Client: The target is a CheW-like domain-containing protein from Crocosphaera, possibly just one domain of it.

Target sequence: MSTTETSSLSRLEELLPQLFETPQIQGEPYLRCQLTPEINGLVSMEFVRESLLVPGEQVTFLPNMSSFVMGLITSRDRVFFVIDLPHLLGLTSPCPLLQTYQMIVIRTSSLMSQTNNKELFLGLAVPRIQGVIRVISEERETPQKDLPESLLPFIQETLKEGDNTLPILNLINIVQKVAEN

Starting 72-residue minibinder: MNVFDILDLIQDAIEEIVDARGDDDDDDDDEEIARIVVRLFAKALARANDPEDFVAEVAEAVREAKRRFLRR

Predicted complex (target, then binder):
């Protein structure tokens, strides 16, 4: 009995450094999100500022914008455009205002050839934010034909997830599409 | 002018008004200012029928926001 308890305590003491160390994280982190019921996508966490649940009433509609520009939101002293991401990617028709949106807020300064000082943000509205996964270089593949043609210009790379293909979204091309409008 | 140029104009207007008030006002005031500026810009965008009108309507929206919050 005491040998068993001592062995259990010794095992805990052996594991304690692992519990309190920064874990040895393998792979780069990506935010997994739903784009359509059939298609999910990955957004590099390098560019993600935060994720939000936003009441639809807080989105100020703007007329005469591209159909994927849903409007503006305010958060304290900052303003973001809200982008209908599945629609921008050519996967869906324009989404009407809902009671709430799930939104991925991204930094844009390193994604644009821009003049400098001011960090601007975009809100990417998606049906569902699913969580963070880690991707190793060996898992990455070139884009595959099994995805819709409209999505292909916005795919950086793909992964296999079981029998499904999981695109890593090209945020540079997404931000460029927004900037052209 | 693109979406980011519009965003930059709105953000600059908010910052200018907040800075010019010069008070130790709370974050609640800043958020109210931001909301009003956004609504004025949205109204200006709705009124504009072509690019020339857009510039004029945005300039008027900025002037109106300053008049409401900068009483001198």
């Amino acid at each position: 009995m005491s040998t068993t308890e001592t062995s259990s305590l010794s095992r805990l003491e052996e594991l304690l450094p692992q519990l309190f160390e920064t874990p040895q994280i393998q792979g780069e982190p990506y935010l997994r999100c739903q784009l359509t019921p059939e298609i999910n996508g990955l957004v590099s966490m390098e560019f993600v500022r935060e994720s939000l649940l936003v009441p639809g009433e807080q989105v100020t509609f703007l007329p005469n914008m591209s159909s994927f520009v849903m409007g503006l939101i305010t958060s304290r002293d900052r303003v973001f455009f809200v982008i209908d991401l599945p629609h921008l990617l050519g996967l869906t028709s324009p989404c009407p205002l809902l009671q709430t949106y799930q939104m991925i807020v991204i930094r844009t300064s390193s994604l644009m050839s821009q003049t400098n000082n001011k960090e601007l943000f975009l809100g990417l509205a998606v049906p569902r934010i699913q969580g963070v996964i880690r991707v190793i270089s060996e898992e990455r593949e070139t884009p595959q034909k099994d995805l819709p043609e409209s999505l292909l210009p916005f795919i950086q790379e793909t992964l296999k997830e079981g029998d499904n293909t999981l695109p890593i979204l090209n945020l540079i091309n997404i931000v460029q599409k927004v900037a052209e409008n | 002018m693109n979406v980011f140029d519009i965003l930059d104009l709105i953000q600059d207007a908010i910052e200018e008004i907040v800075d010019a008030r010069g008070d130790d006002d709370d974050d609640d005031d800043d958020e109210e200012i931001a909301r009003i500026v956004v609504r004025l810009f949205a109204k200006a965008l709705a009124r504009a029928n072509d690019p020339e009108d857009f510039v004029a309507e945005v300039a008027e929206a900025v002037r109106e926001a300053k008049r409401r919050f900068l009483r001198r």

Where is the site?

Consultant: It spans the target's strand residues from Leu72 to Phe81, loops around Pro63 and Lys118, and a helix bearing Val178. All structures and binding effects here are computed from modelled interfaces, not measured.

Client: The first round changes the binder's valine 3 to alanine, phenylalanine 4 to asparagine and alanine 34 to aspartate.

Consultant: The modelled interface deteriorates sharply, leaving no reliable pose. Val3 lay against the target's Phe81 and Val178, Phe4 in its hydrophobic patch around Met112, Leu122 and Val175, and Ala34 against its Thr74. Smaller or polar side chains probably cover these surfaces poorly, though no replacement is isolated.

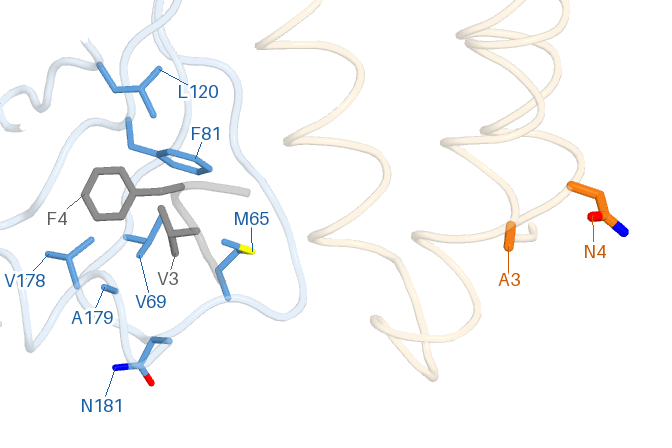
Phenylalanine 4 to asparagine and valine 3 to alanine, overlaid on the earlier pose near Phe81 and Val178, with old side chains gray, new ones orange and target residues blue. Dashes in these pictures mark polar contacts in a single prediction; only those that persist from model to model count as bonds in the text.

Client: What about isoleucine 6 to phenylalanine with aspartate 12 to tyrosine?

Consultant: The prediction hardly moves. Ile6 rested on the target's Met65 and Phe81, whereas the ring only grazes that area. Tyr12 gives up a salt bridge to the target's Lys118, suggesting that bridge is dispensable.

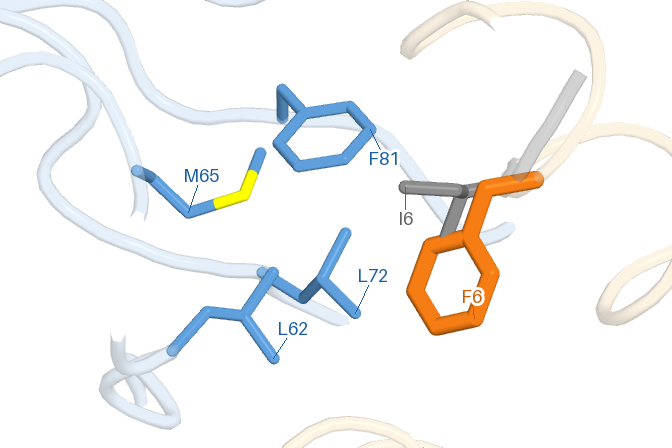
Isoleucine 6 to phenylalanine, near target Leu62, Met65, Leu72 and Phe81.

Client: And alanine 46 to leucine?

Consultant: It is level by the score. Leucine turns a glancing contact with the target's Pro63 into a fuller one, without evident benefit.

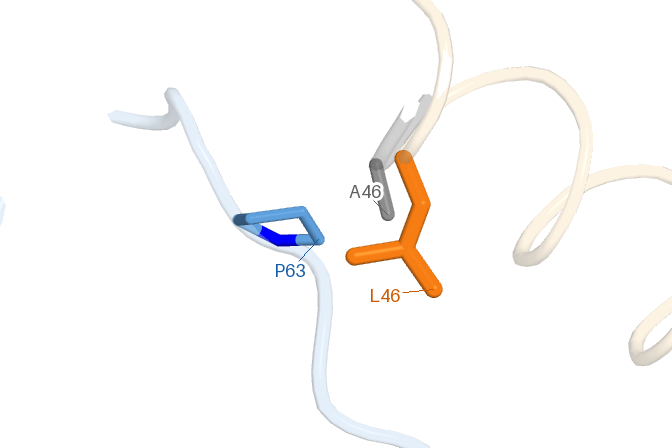
Alanine 46 to leucine, beside target Pro63.

Client: How about phenylalanine 4 to tryptophan, glutamine 11 to asparagine and glutamate 31 to leucine?

Consultant: That comes out behind in the prediction. Trp4 keeps most of the hydrophobic patch but loses the target's Thr108. The shorter Asn11 still hydrogen-bonds to the target backbone at Val79 but no longer at Asp77, and Leu31 trades the target's Arg76 for Thr74. Any of these could be responsible.

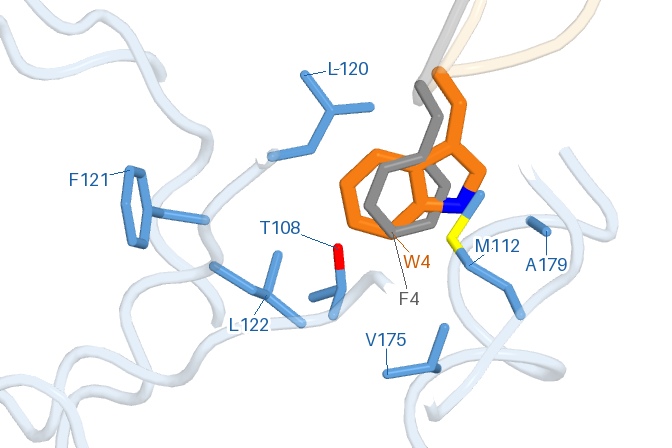
Phenylalanine 4 to tryptophan, among target Met112, Leu120, Leu122 and Val175.

Client: Aspartate 8 to glutamate, glutamate 31 to leucine and alanine 42 to phenylalanine?

Consultant: These are predicted to destabilize the complex severely, and no dependable pose emerges. Asp8 had paired with the target's Lys118, and Glu31 met its Arg76. Ala42 lay just off the target's Thr60 to Pro63, where a ring may not fit, but that is an inference.

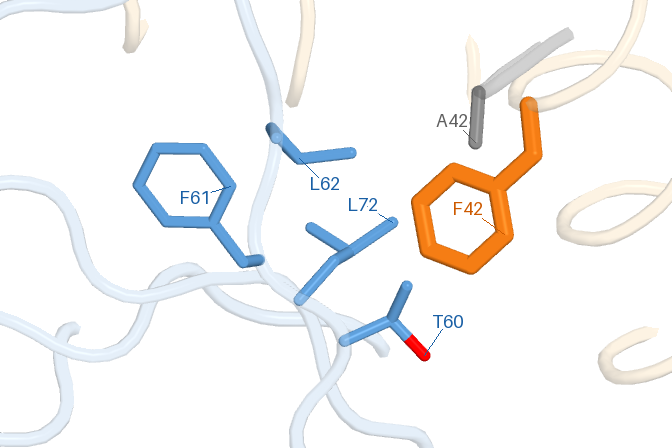
Alanine 42 to phenylalanine, near target Thr60, Phe61, Leu62 and Leu72.

Client: What does glutamine 11 to isoleucine do?

Consultant: Predicted binding stays about the same. Isoleucine cannot make glutamine's hydrogen bonds to the target's Asp77 and Val79 backbone, and only brushes Val79, Lys118 and Leu120. The contacts don't explain why this costs so little.

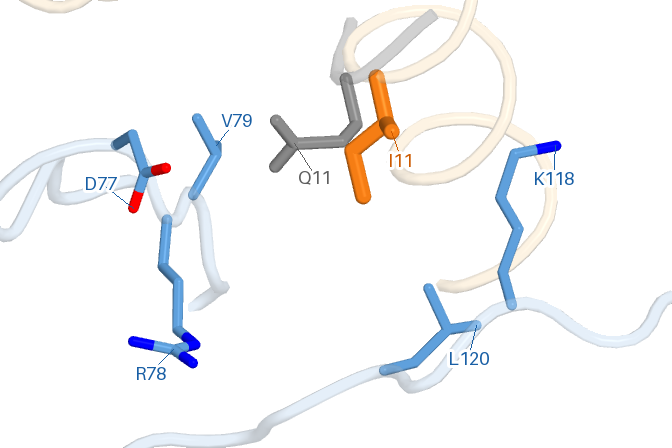
Glutamine 11 to isoleucine, near target Asp77, Val79, Lys118 and Leu120.

Client: And valine 3 to isoleucine?

Consultant: The modelled interface improves, making this the best design so far. Ile3 retains the target's Phe81 and Val178 and also reaches Val69. The extra carbon probably fills this hydrophobic corner better, even though the binder's Asn2 loses a hydrogen bond.

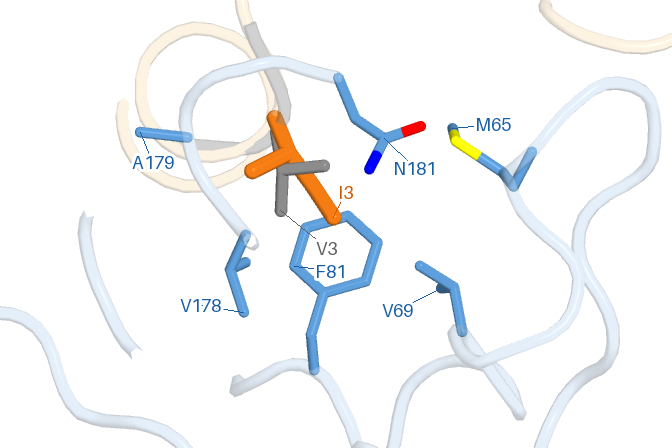
Valine 3 to isoleucine, near target Val69, Phe81 and Val178.

Client: Phenylalanine 54 to methionine?

Consultant: The prediction is essentially unchanged, so Phe54 stays. Neither side chain, on the binder's third helix, makes lasting contact with the target.

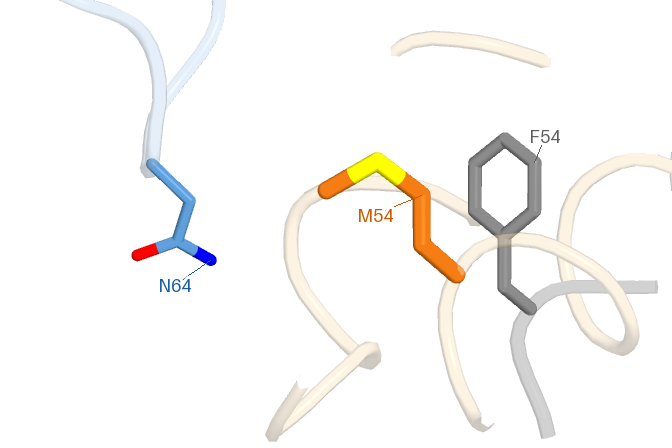
Phenylalanine 54 to methionine, with target Asn64.

Client: Suppose phenylalanine 41 to valine, phenylalanine 54 to methionine and alanine 56 to glutamate come together?

Consultant: That is superior by the score, and all are carried forward. Met54 now meets the target's Met65, while Ile3 slips off its Val69. Positions 41 and 56 stay clear of the target. Since Met54 alone was neutral, they may act by adjusting how the binder's helices sit.

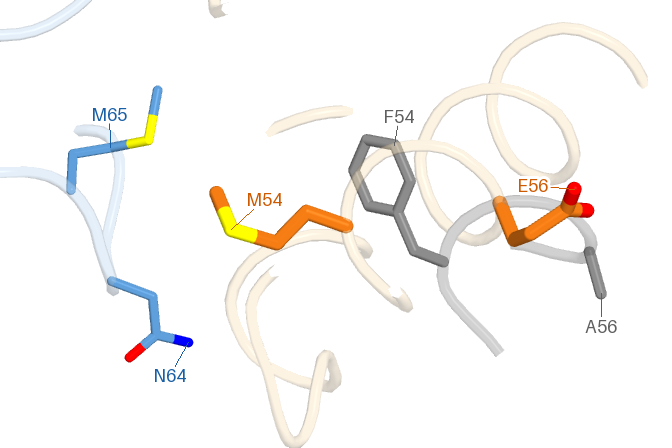
Phenylalanine 54 to methionine and alanine 56 to glutamate, with target Asn64 and Met65.

Client: Isoleucine 6 to alanine, isoleucine 10 to proline and alanine 34 to valine?

Consultant: The set is predicted to impair binding. Ala6 drops a light contact with the target's Met65 and Phe81, and Pro10 loses its Val79, while Val34 keeps its Thr74. Proline lacks a backbone amide hydrogen and may also distort the binder's first helix.

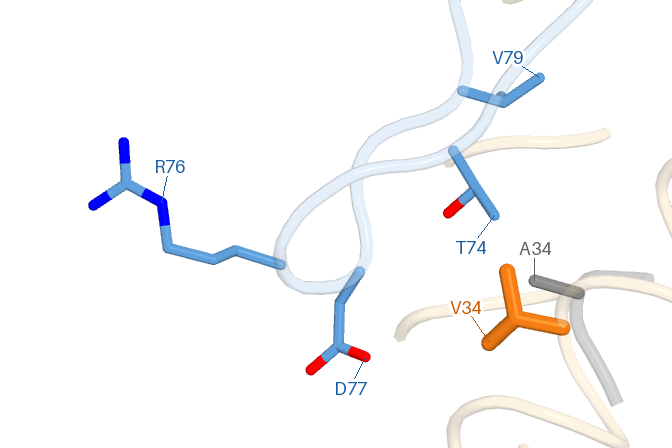
Alanine 34 to valine, near target Thr74, Arg76, Asp77 and Val79.

Client: What of isoleucine 14 to tyrosine with glutamate 15 to leucine?

Consultant: The pair is inferior by the score. Tyr14 gains a hydrogen bond to the target's Arg76 backbone but loses isoleucine's contact with Val79. Leu15 cannot keep glutamate's salt bridge to the target's Lys118. The losses apparently outweigh the new bond.

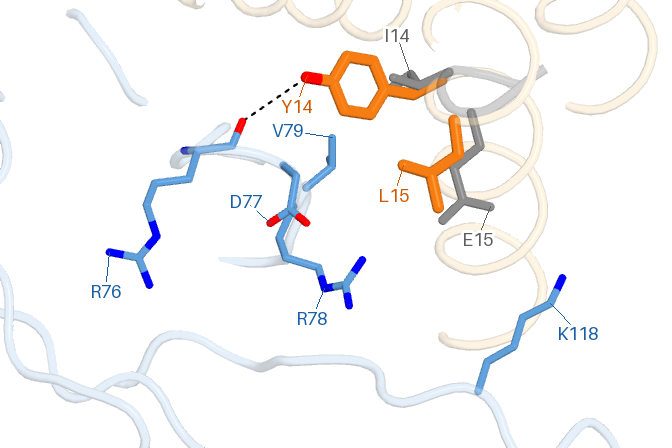
Isoleucine 14 to tyrosine and glutamate 15 to leucine, near target Arg76, Val79 and Lys118.

Client: Glutamate 31 to histidine, alanine 34 to valine and arginine 35 to threonine?

Consultant: Here the modelled interface deteriorates. His31 lets go of the target's Arg76 and Thr35 of its Thr74, which Val34 still touches. The lost reach may leave this part of the second helix less well anchored.

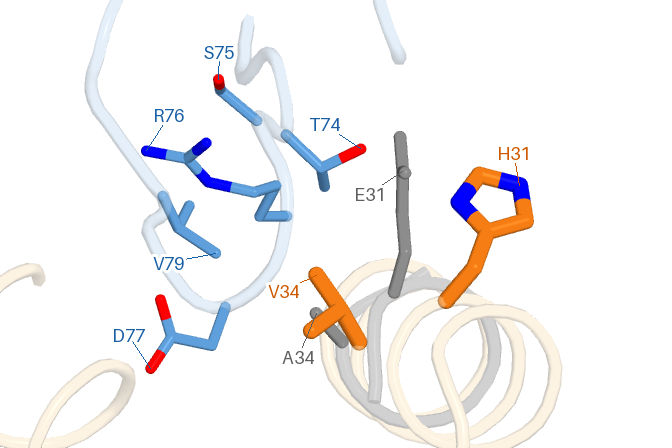
Alanine 34 to valine and glutamate 31 to histidine, near target Thr74 and Arg76.

Client: And alanine 46 to glutamate with alanine 48 to threonine?

Consultant: They are predicted to stabilize the complex, giving a new best design so far. Both alanines only skimmed the target. Now Glu46 rests against the target's Pro63, and Thr48 makes a backbone hydrogen bond with its Asn64. Leucine reached Pro63 without gain, so that contact alone is probably not the reason.

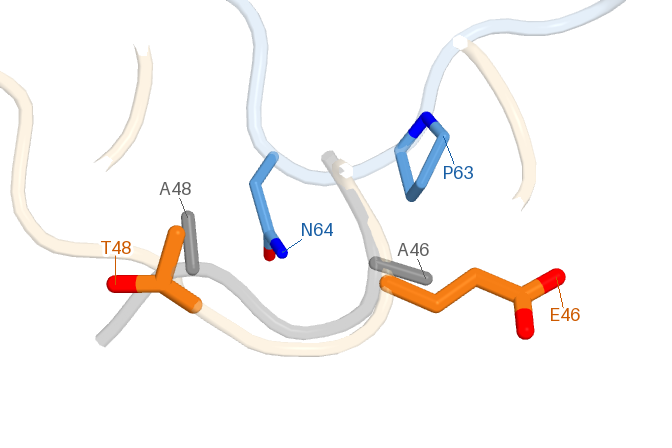
Alanine 46 to glutamate and alanine 48 to threonine, beside target Pro63 and Asn64.

Client: Aspartate 8 to glutamate, arginine 35 to glutamine and leucine 45 to alanine?

Consultant: This comes out ahead in the prediction and is kept. Glu8 loses a hydrogen bond to the target's Asn116, and Gln35 preserves contact with its Thr74. Ala45 gives up the target's Leu62 but retains Pro63 and the backbone bond to Asn64. A smaller side chain might seat the helix better, but the contacts don't explain the gain.

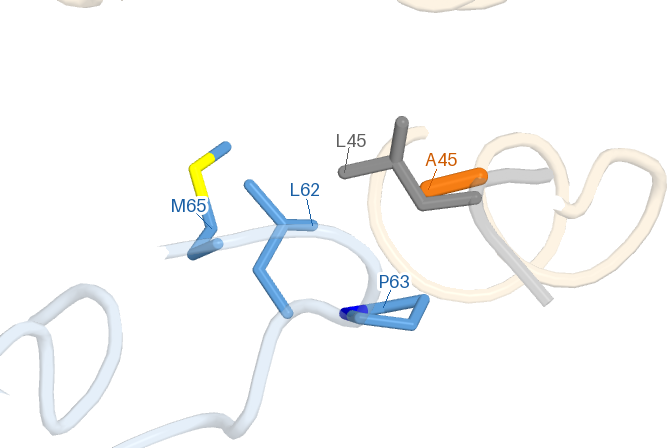
Leucine 45 to alanine, near target Leu62, Pro63 and Met65.

Client: Alanine 34 to arginine, asparagine 49 to aspartate and glutamate 57 to alanine?

Consultant: It is a draw in the prediction, so none is kept. Arg34 adds the target's Asp77 and Val79 and a hydrogen bond to its Arg76 backbone, but the binder's Glu31 loses Arg76 and Ile14 loses Asp77, perhaps cancelling the gain. Position 49 still just grazes the target's Asn64, and 57 stays clear.

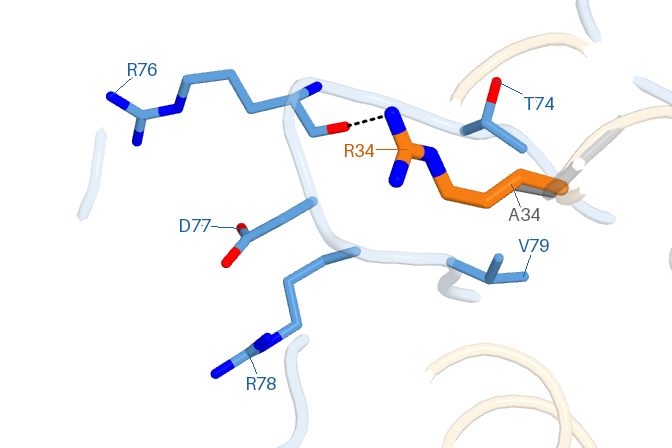
Alanine 34 to arginine, near target Thr74, Arg76, Asp77 and Val79.

Client: Which design is best overall?

Consultant: The one from round fourteen, which is predicted to bind far better than the start: MNIFDILELIQDAIEEIVDARGDDDDDDDDEEIAQIVVRLVAKAAERTNDPEDMVEEVAEAVREAKRRFLRR

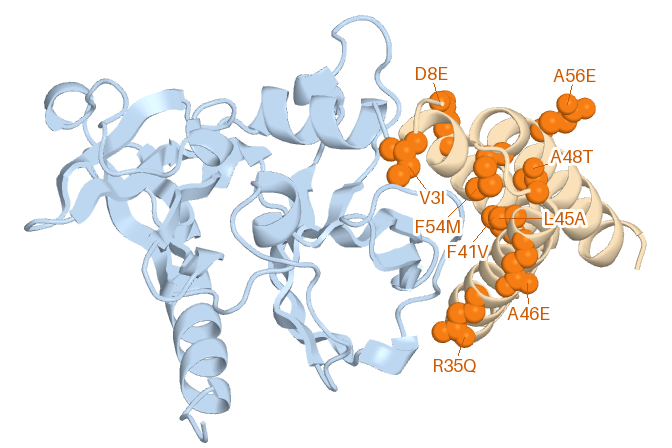
The final complex, with target pale blue, binder pale orange and side chains that differ from the start as orange spheres.

Client: So what does this target want?

Consultant: The predictions favor a hydrophobic first helix: Ile3 against the target's Phe81 and Val178, Phe4 in its Met112 and Leu122 patch, and Leu7, Ile10 and Ile14 along its Val79. Only Ile3's gain is isolated. Acidic binder residues at 15 and 27 complement the target's Lys118, Arg78 and Arg76.

On the second helix, they favor Val38 against the target's Leu72 and Thr74, with Glu31 and Gln35 reaching its Arg76 and Thr74. The binder's Ala45, Glu46 and Thr48 line the target's Pro63 and Asn64 loop.

Judging from combined replacements, they disfavor small or polar residues at binder positions 3 and 4, proline at 10, a ring at 42, and giving up Glu15 or Glu31.